Substitutions in a minibinder for a Microbacterium SH3b domain-containing protein

The starting design is a 65-residue minibinder whose two helices lie against a largely helical face of its target, an SH3b domain-containing protein from Microbacterium. All structures and outcomes here come from computation, not from experiment.

Target: MVPSVPDATTVDPAYQLQANLVVTAYKICTGLNGYRTKLGALPESLTVSDDGRISGPGGTLSVVLPAYMRISYVPNAPDGTAYVTVADSESGMAMSCVKSGEQGWIANN

Starting design: SEEELLEYAIARTYIDFMEDVKKIEKRSGGKDPKAKKEIRKLKKRFNKGAKKIMKKLKNIDFFKL

On binder helix 1, Glu3 and Glu7 form salt bridges with target Lys27, Ile10 rests on target Val23 and Tyr26, and Tyr14 lies against target Gln18, Ala19, Val22 and Met93. Helix 2 meets target Tyr26 through Ala50 and Met54. In the tail, Phe62 covers target Lys27 and Thr30, while Phe63 sits between the target's helix and a neighbouring strand.

Each mutant is built on, and compared with, the baseline, meaning the best design so far. Residues belong to the binder unless marked as the target's.

Problem: Is p.Lys22Gln + p.Ala50Met + p.Lys58Gln predicted to compromise binding relative to the baseline?

Solution: No, it is a predicted improvement. Gln22 stays against target Tyr15, and Gln58 grazes target Asn33 as well as Thr30. Met50, like the alanine, meets target Tyr26, but its longer nonpolar chain may cover the ring better. Ile10 also gains target Val22, and Leu57 gains target Tyr26. Credit cannot be divided among the substitutions, and all carry forward.

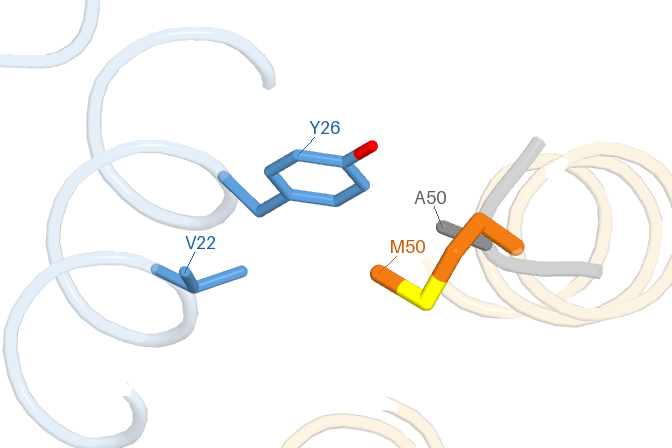
Position 50 in p.Ala50Met beside target Val22 and Tyr26, with the old side chain gray, the new one orange and target residues blue. Each close-up shows one of several predicted models, with close polar atoms joined by dashes; only those that persist from model to model count as bonds in the text.

Problem: Is p.Tyr14Asn + p.Phe63Asn + p.Lys64Leu expected to reduce binding to the target?

Solution: Yes, predicted binding falls sharply, and the mutant cannot be placed reliably. In the baseline, Tyr14 hydrogen-bonds to target Gln18 amid mostly nonpolar neighbours, and Phe63 nestles among target Gly34, Tyr35, Lys38 and Leu39. Small, polar asparagines probably fill neither site. Lys64 bonds to target Thr60 through its backbone, which leucine could also do.

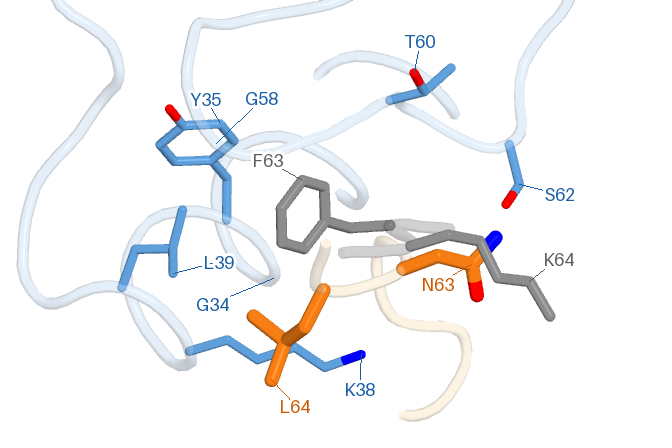
The substitutions p.Phe63Asn + p.Lys64Leu, overlaid on the baseline pose, near target Tyr35, Lys38, Leu39 and Thr60.

Problem: Give a verdict on p.Glu7Lys + p.Phe62Ile: tighter, looser or the same predicted binding?

Solution: Much looser, with no dependable modelled pose. Lys7 puts a positive charge where glutamate paired with target Lys27, inviting repulsion. Branched Ile62 may also fit poorly where a flat ring lay over target Lys27, Thr30 and Val63.

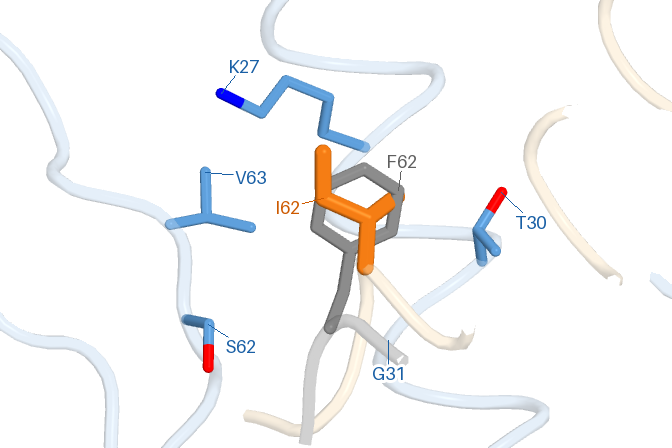
The substitution p.Phe62Ile, overlaid on the baseline pose, near target Lys27, Thr30 and Val63.

Problem: Does p.Met54Phe + p.Asp61Asn compromise modelled binding relative to the baseline?

Solution: No, modelled binding improves. Phe54 keeps methionine's contact with target Tyr26 and extends to target Cys29 and Trp105, suggesting that this hydrophobic patch suits a broad ring. Gln58 now hydrogen-bonds to target Thr30 and Asn33. These gains apparently outweigh the loss of both Asp61's salt bridge and Phe63's backbone hydrogen bond to target Lys38. Both substitutions join the baseline.

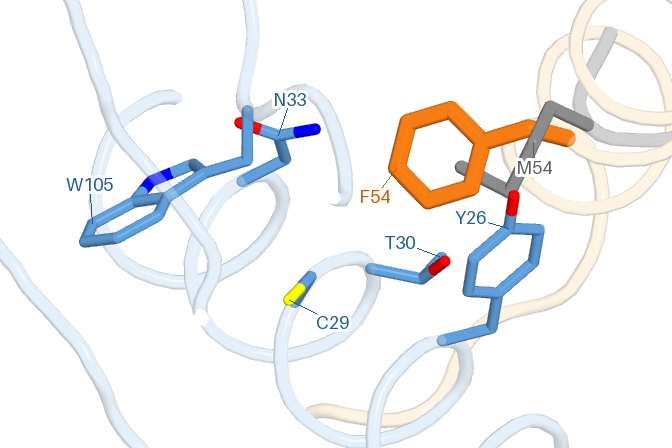
The substitution p.Met54Phe among target Tyr26, Cys29 and Trp105.

Problem: Does p.Glu7Leu + p.Gln22Trp + p.Phe63Asn reduce predicted binding?

Solution: Yes, greatly, and the binder's position becomes uncertain. Leu7 cannot form glutamate's salt bridge to target Lys27, and Asn63 lacks the ring that filled the pocket by target Tyr35. Either loss could be responsible. The effect of bulky Trp22, where glutamine only brushed target Tyr15, is unknown.

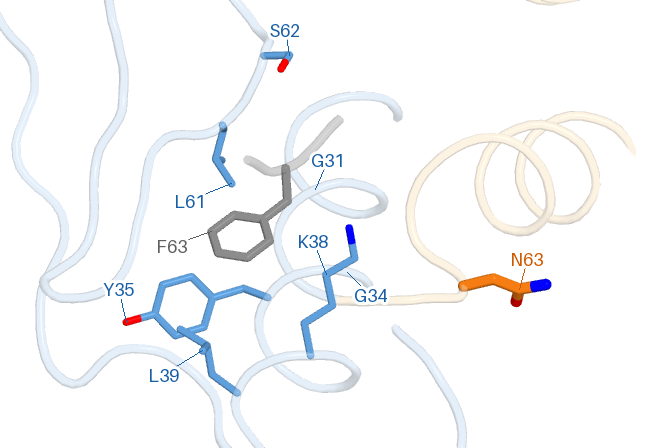
The substitution p.Phe63Asn, overlaid on the baseline pose, near target Gly34, Tyr35, Lys38 and Leu39.

Problem: Is p.Ile10Val + p.Tyr14Asp + p.Phe63Asp expected to bind more tightly, more loosely or the same?

Solution: Far more loosely, and no trustworthy pose emerges. Aspartates replace two well-surrounded rings, and burying a charge is generally costly. Valine also offers less surface than Ile10 did to target Val22, Val23 and Tyr26.

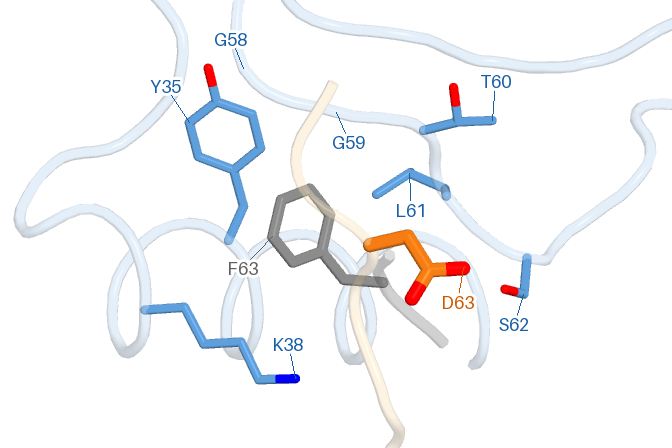
The substitution p.Phe63Asp, overlaid on the baseline pose, near target Tyr35, Lys38 and Thr60.

Problem: Is p.Glu7Asp + p.Leu57Lys predicted to compromise binding relative to the baseline?

Solution: Yes, the predicted loss is large. Asp7 keeps the salt bridge to target Lys27 and the contact with target Val23, but no longer lies along that lysine. Lys57 gives up leucine's hold on target Tyr26 and Thr30, and Phe54 and Phe62 lose contacts too. With the charge pair intact, lost nonpolar packing is the likelier cause.

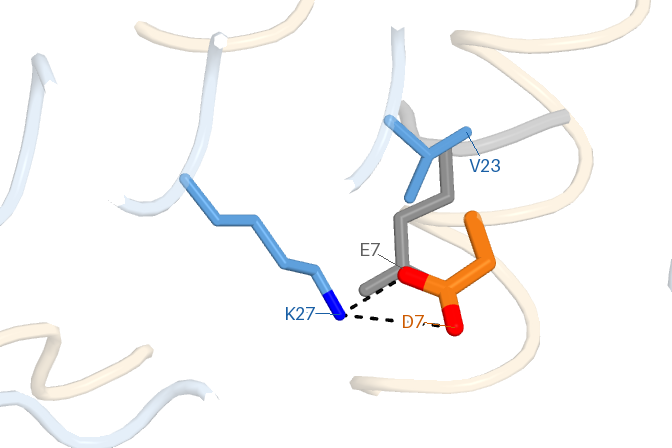
The substitution p.Glu7Asp beside target Val23 and Lys27.

Problem: Does p.Glu3Asp + p.Asn61Lys + p.Phe62His reduce modelled binding to the target?

Solution: Yes, by a wide margin. The shorter Asp3 loses the salt bridge to target Lys27, and Lys61 brings a like charge near target Lys38. His62 keeps target Thr30 and the backbone pairing with target Ser62, but lets go of target Lys27 and Val63. Each change plausibly contributes.

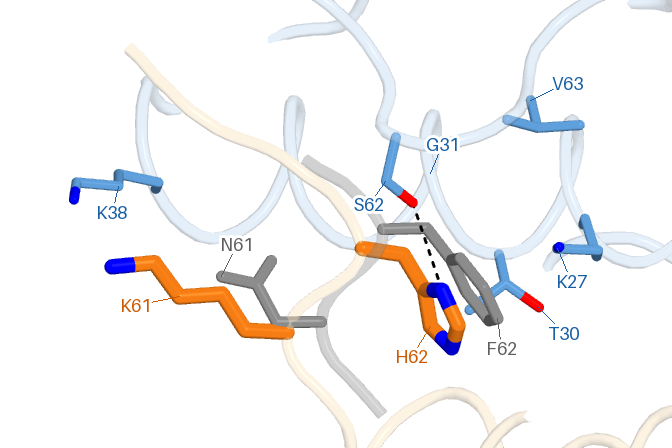
The substitutions p.Asn61Lys + p.Phe62His near target Lys27, Thr30, Lys38 and Ser62.

Problem: Give a verdict on p.Glu19Thr + p.Leu57Lys: tighter, looser or the same predicted binding?

Solution: Much looser, and the modelled placement is unreliable. Threonine may fall short of target Tyr15, which Glu19 touched. Lys57 has now appeared in two heavy losses, suggesting that a charged side chain is a poor replacement for leucine beside target Tyr26.

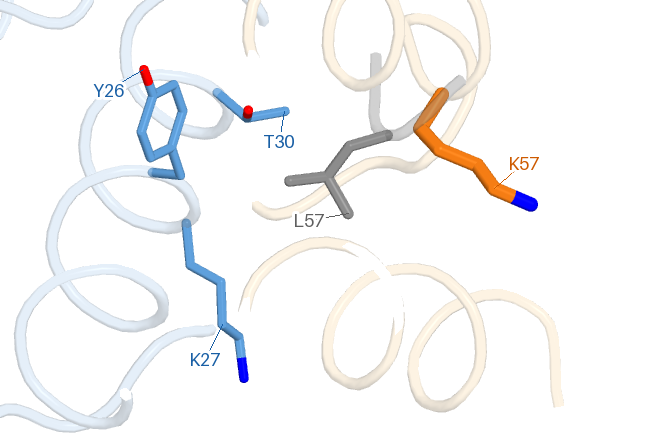
The substitution p.Leu57Lys near target Tyr26, Lys27 and Thr30.

Problem: Is p.Ile10Gly + p.Glu19Tyr + p.Leu57Gly expected to compromise binding relative to the baseline?

Solution: Yes, predicted binding suffers badly, and the binder shifts. Gly10 only skims target Val23, and Gly57 has no lasting contact. Glycine removes the side chains that flanked target Tyr26 and may also destabilize both binder helices. Tyr19, despite its size, merely brushes target Thr10 and Tyr15.

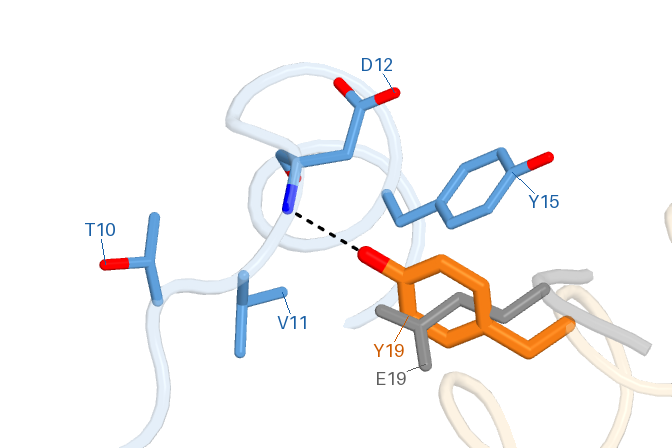
The substitution p.Glu19Tyr near target Thr10, Val11, Asp12 and Tyr15.

Problem: Is p.Phe62Ser + p.Leu65Ser predicted to reduce binding?

Solution: Yes, predicted binding declines. Ser62 hydrogen-bonds to target Thr30 and keeps the backbone pairing with target Ser62, but the ring's packing is gone, as is Gln58's bond to target Thr30. Ser65 loses leucine's contact with target Leu39. The new polar contacts seem to repay only part of the lost hydrophobic surface.

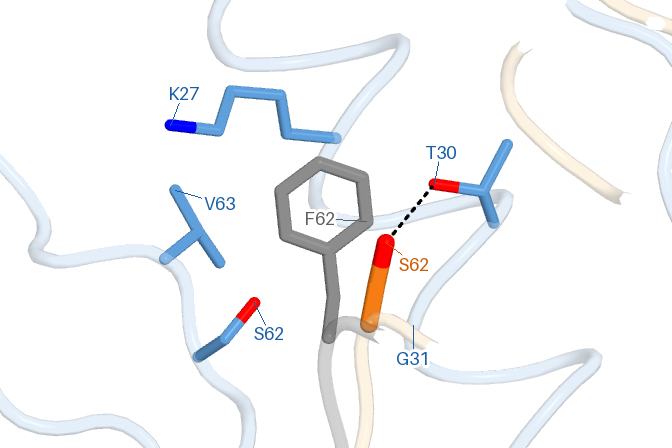
The substitution p.Phe62Ser near target Lys27, Thr30, Ser62 and Val63.

Problem: Is modelled binding tighter, looser or the same with p.Tyr14Thr + p.Glu19Trp + p.Asn61Glu?

Solution: Far looser, with no convincing pose. Threonine is probably too short to span target Gln18, Val22 and Met93 as Tyr14 did, and Trp19 may crowd target Tyr15. Glu61 is a less likely culprit, since earlier designs carry an acid there. This loss occurs with Phe63 intact, hinting that Tyr14 matters in its own right.

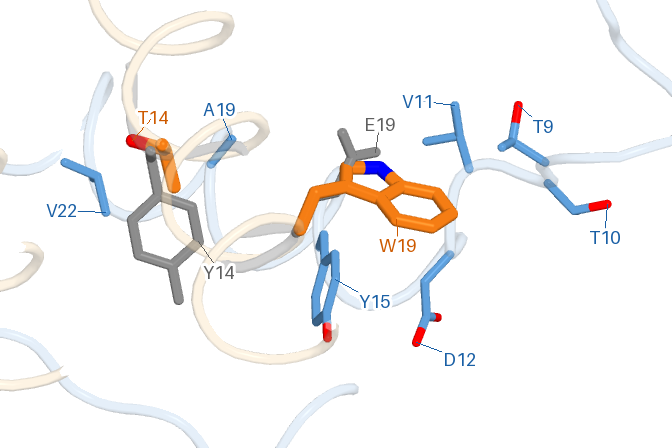
The substitutions p.Tyr14Thr + p.Glu19Trp, overlaid on the baseline pose, near target Tyr15, Ala19 and Val22.

Problem: Does p.Ala11Lys + p.Asp16Arg + p.Lys64Asn compromise predicted binding relative to the baseline?

Solution: No, the prediction improves. Where alanine only grazed target Ala19 and Val23, Lys11 lays its chain across both and hydrogen-bonds to target Asn20. Asn64 keeps the backbone bond to target Thr60 and adds a hydrogen bond to target Ser62. Position 16 has no lasting target contact before or after. The added contacts plausibly explain the gain, and all three substitutions carry forward.

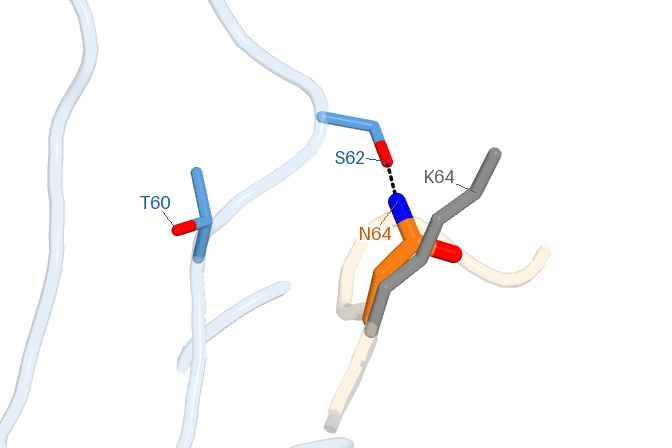
The substitution p.Lys64Asn beside target Thr60 and Ser62.

Problem: Is p.Leu57Tyr + p.Phe63Asn expected to reduce binding to the target?

Solution: Yes, the expected drop is steep. Asn63 hydrogen-bonds to the backbone of target Gly31, but keeps only target Leu61 from phenylalanine's pocket. Tyr57 scarcely meets target Tyr26, whereas leucine lay against both it and target Lys27. Met50 also loses target Tyr26, so the larger ring may disturb the seating of helix 2.

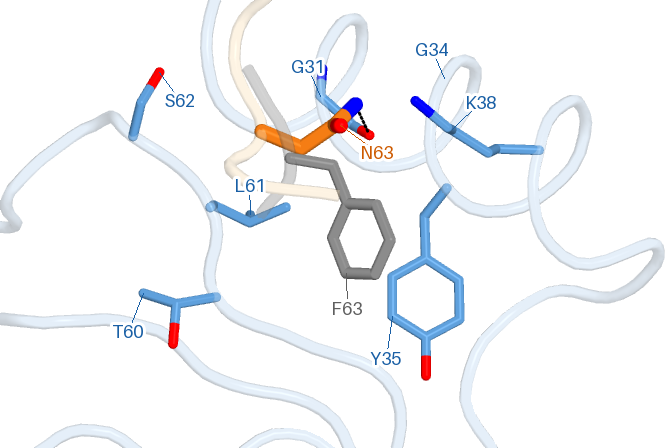
The substitution p.Phe63Asn near target Gly31, Tyr35, Lys38 and Leu61.

Problem: Give a verdict on p.Gln22Gly + p.Leu57Gln + p.Phe63Tyr: tighter, looser or the same predicted binding?

Solution: Much looser. Gly22 loses target Tyr15, and polar Gln57 loses target Tyr26 and Lys27. Tyr63 retains only target Gly34 and Lys38, which suggests that the pocket has little room for an added hydroxyl, although the accompanying substitutions prevent a firm conclusion.

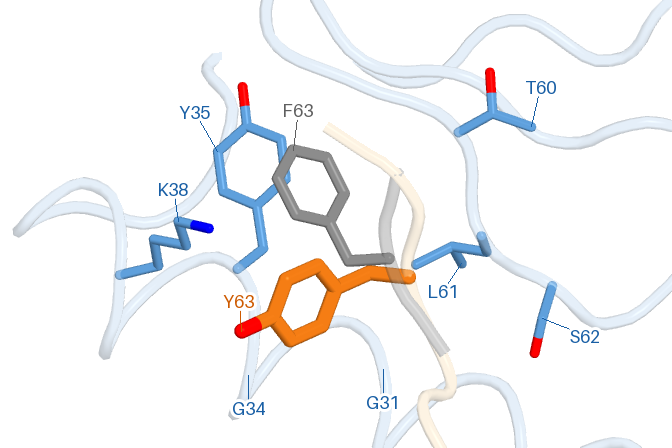
The substitution p.Phe63Tyr near target Gly34, Tyr35, Lys38 and Leu61.

Problem: Is p.Phe62Ala + p.Phe63Leu predicted to compromise binding relative to the baseline?

Solution: Yes, predicted binding weakens, and the pose changes. Ala62 only brushes target Thr37, and Leu63 leaves the pocket, so being hydrophobic may not suffice there. Asn64's backbone bond to target Thr60 and Glu3's salt bridge also disappear, while Phe54 and Asn61 gain target Thr30. The contacts do not explain why this loss is milder than with other mutants at position 63.

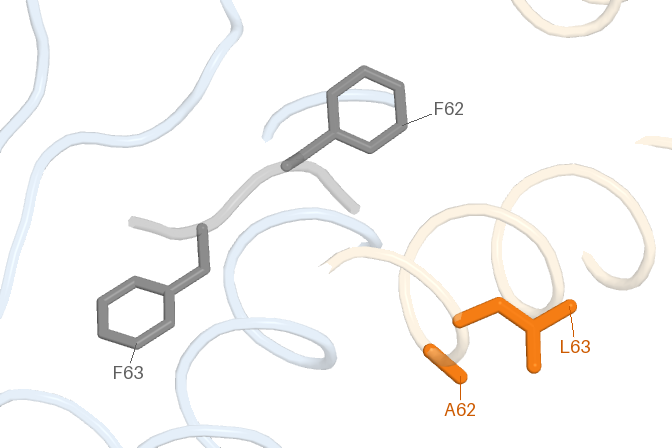
The substitutions p.Phe62Ala + p.Phe63Leu, with the baseline binder overlaid on the new pose.

The best design overall carries p.Ala11Lys + p.Asp16Arg + p.Lys22Gln + p.Ala50Met + p.Met54Phe + p.Lys58Gln + p.Asp61Asn + p.Lys64Asn. Its interface is modelled with confidence, and it is predicted to bind far better than the starting design.

Final design: SEEELLEYAIKRTYIRFMEDVQKIEKRSGGKDPKAKKEIRKLKKRFNKGMKKIFKKLQNINFFNL

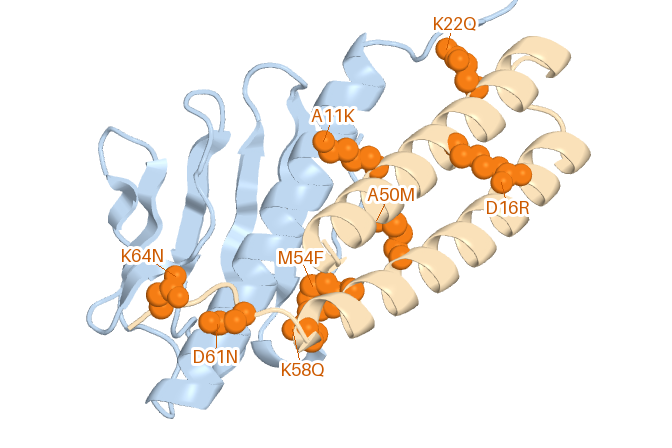
The whole final complex, with the target pale blue, the binder pale orange and side chains that differ from the start as orange spheres.

Since no substitution was tested alone, the lessons for individual positions are inferences. The predictions favor aromatic anchors at both ends of the interface: Tyr14 by target Gln18 and Val22, and Phe63 in the pocket by target Tyr35 and Leu39, with Phe62 alongside over target Thr30. Between them, they favor nonpolar cover for target Tyr26 from Ile10, Met50, Phe54 and Leu57, and glutamates at positions 3 and 7 to reach target Lys27. Around the edges, the favored design has hydrogen bonds from Lys11 to target Asn20, Gln58 to target Thr30 and Asn33, and Asn64 to target Ser62.

The predictions argue against shrinking the anchors or making them polar, replacing Leu57 with a charged, polar, tiny or bulkier residue, and placing lysine at position 7 or 61, next to the target's own Lys27 and Lys38.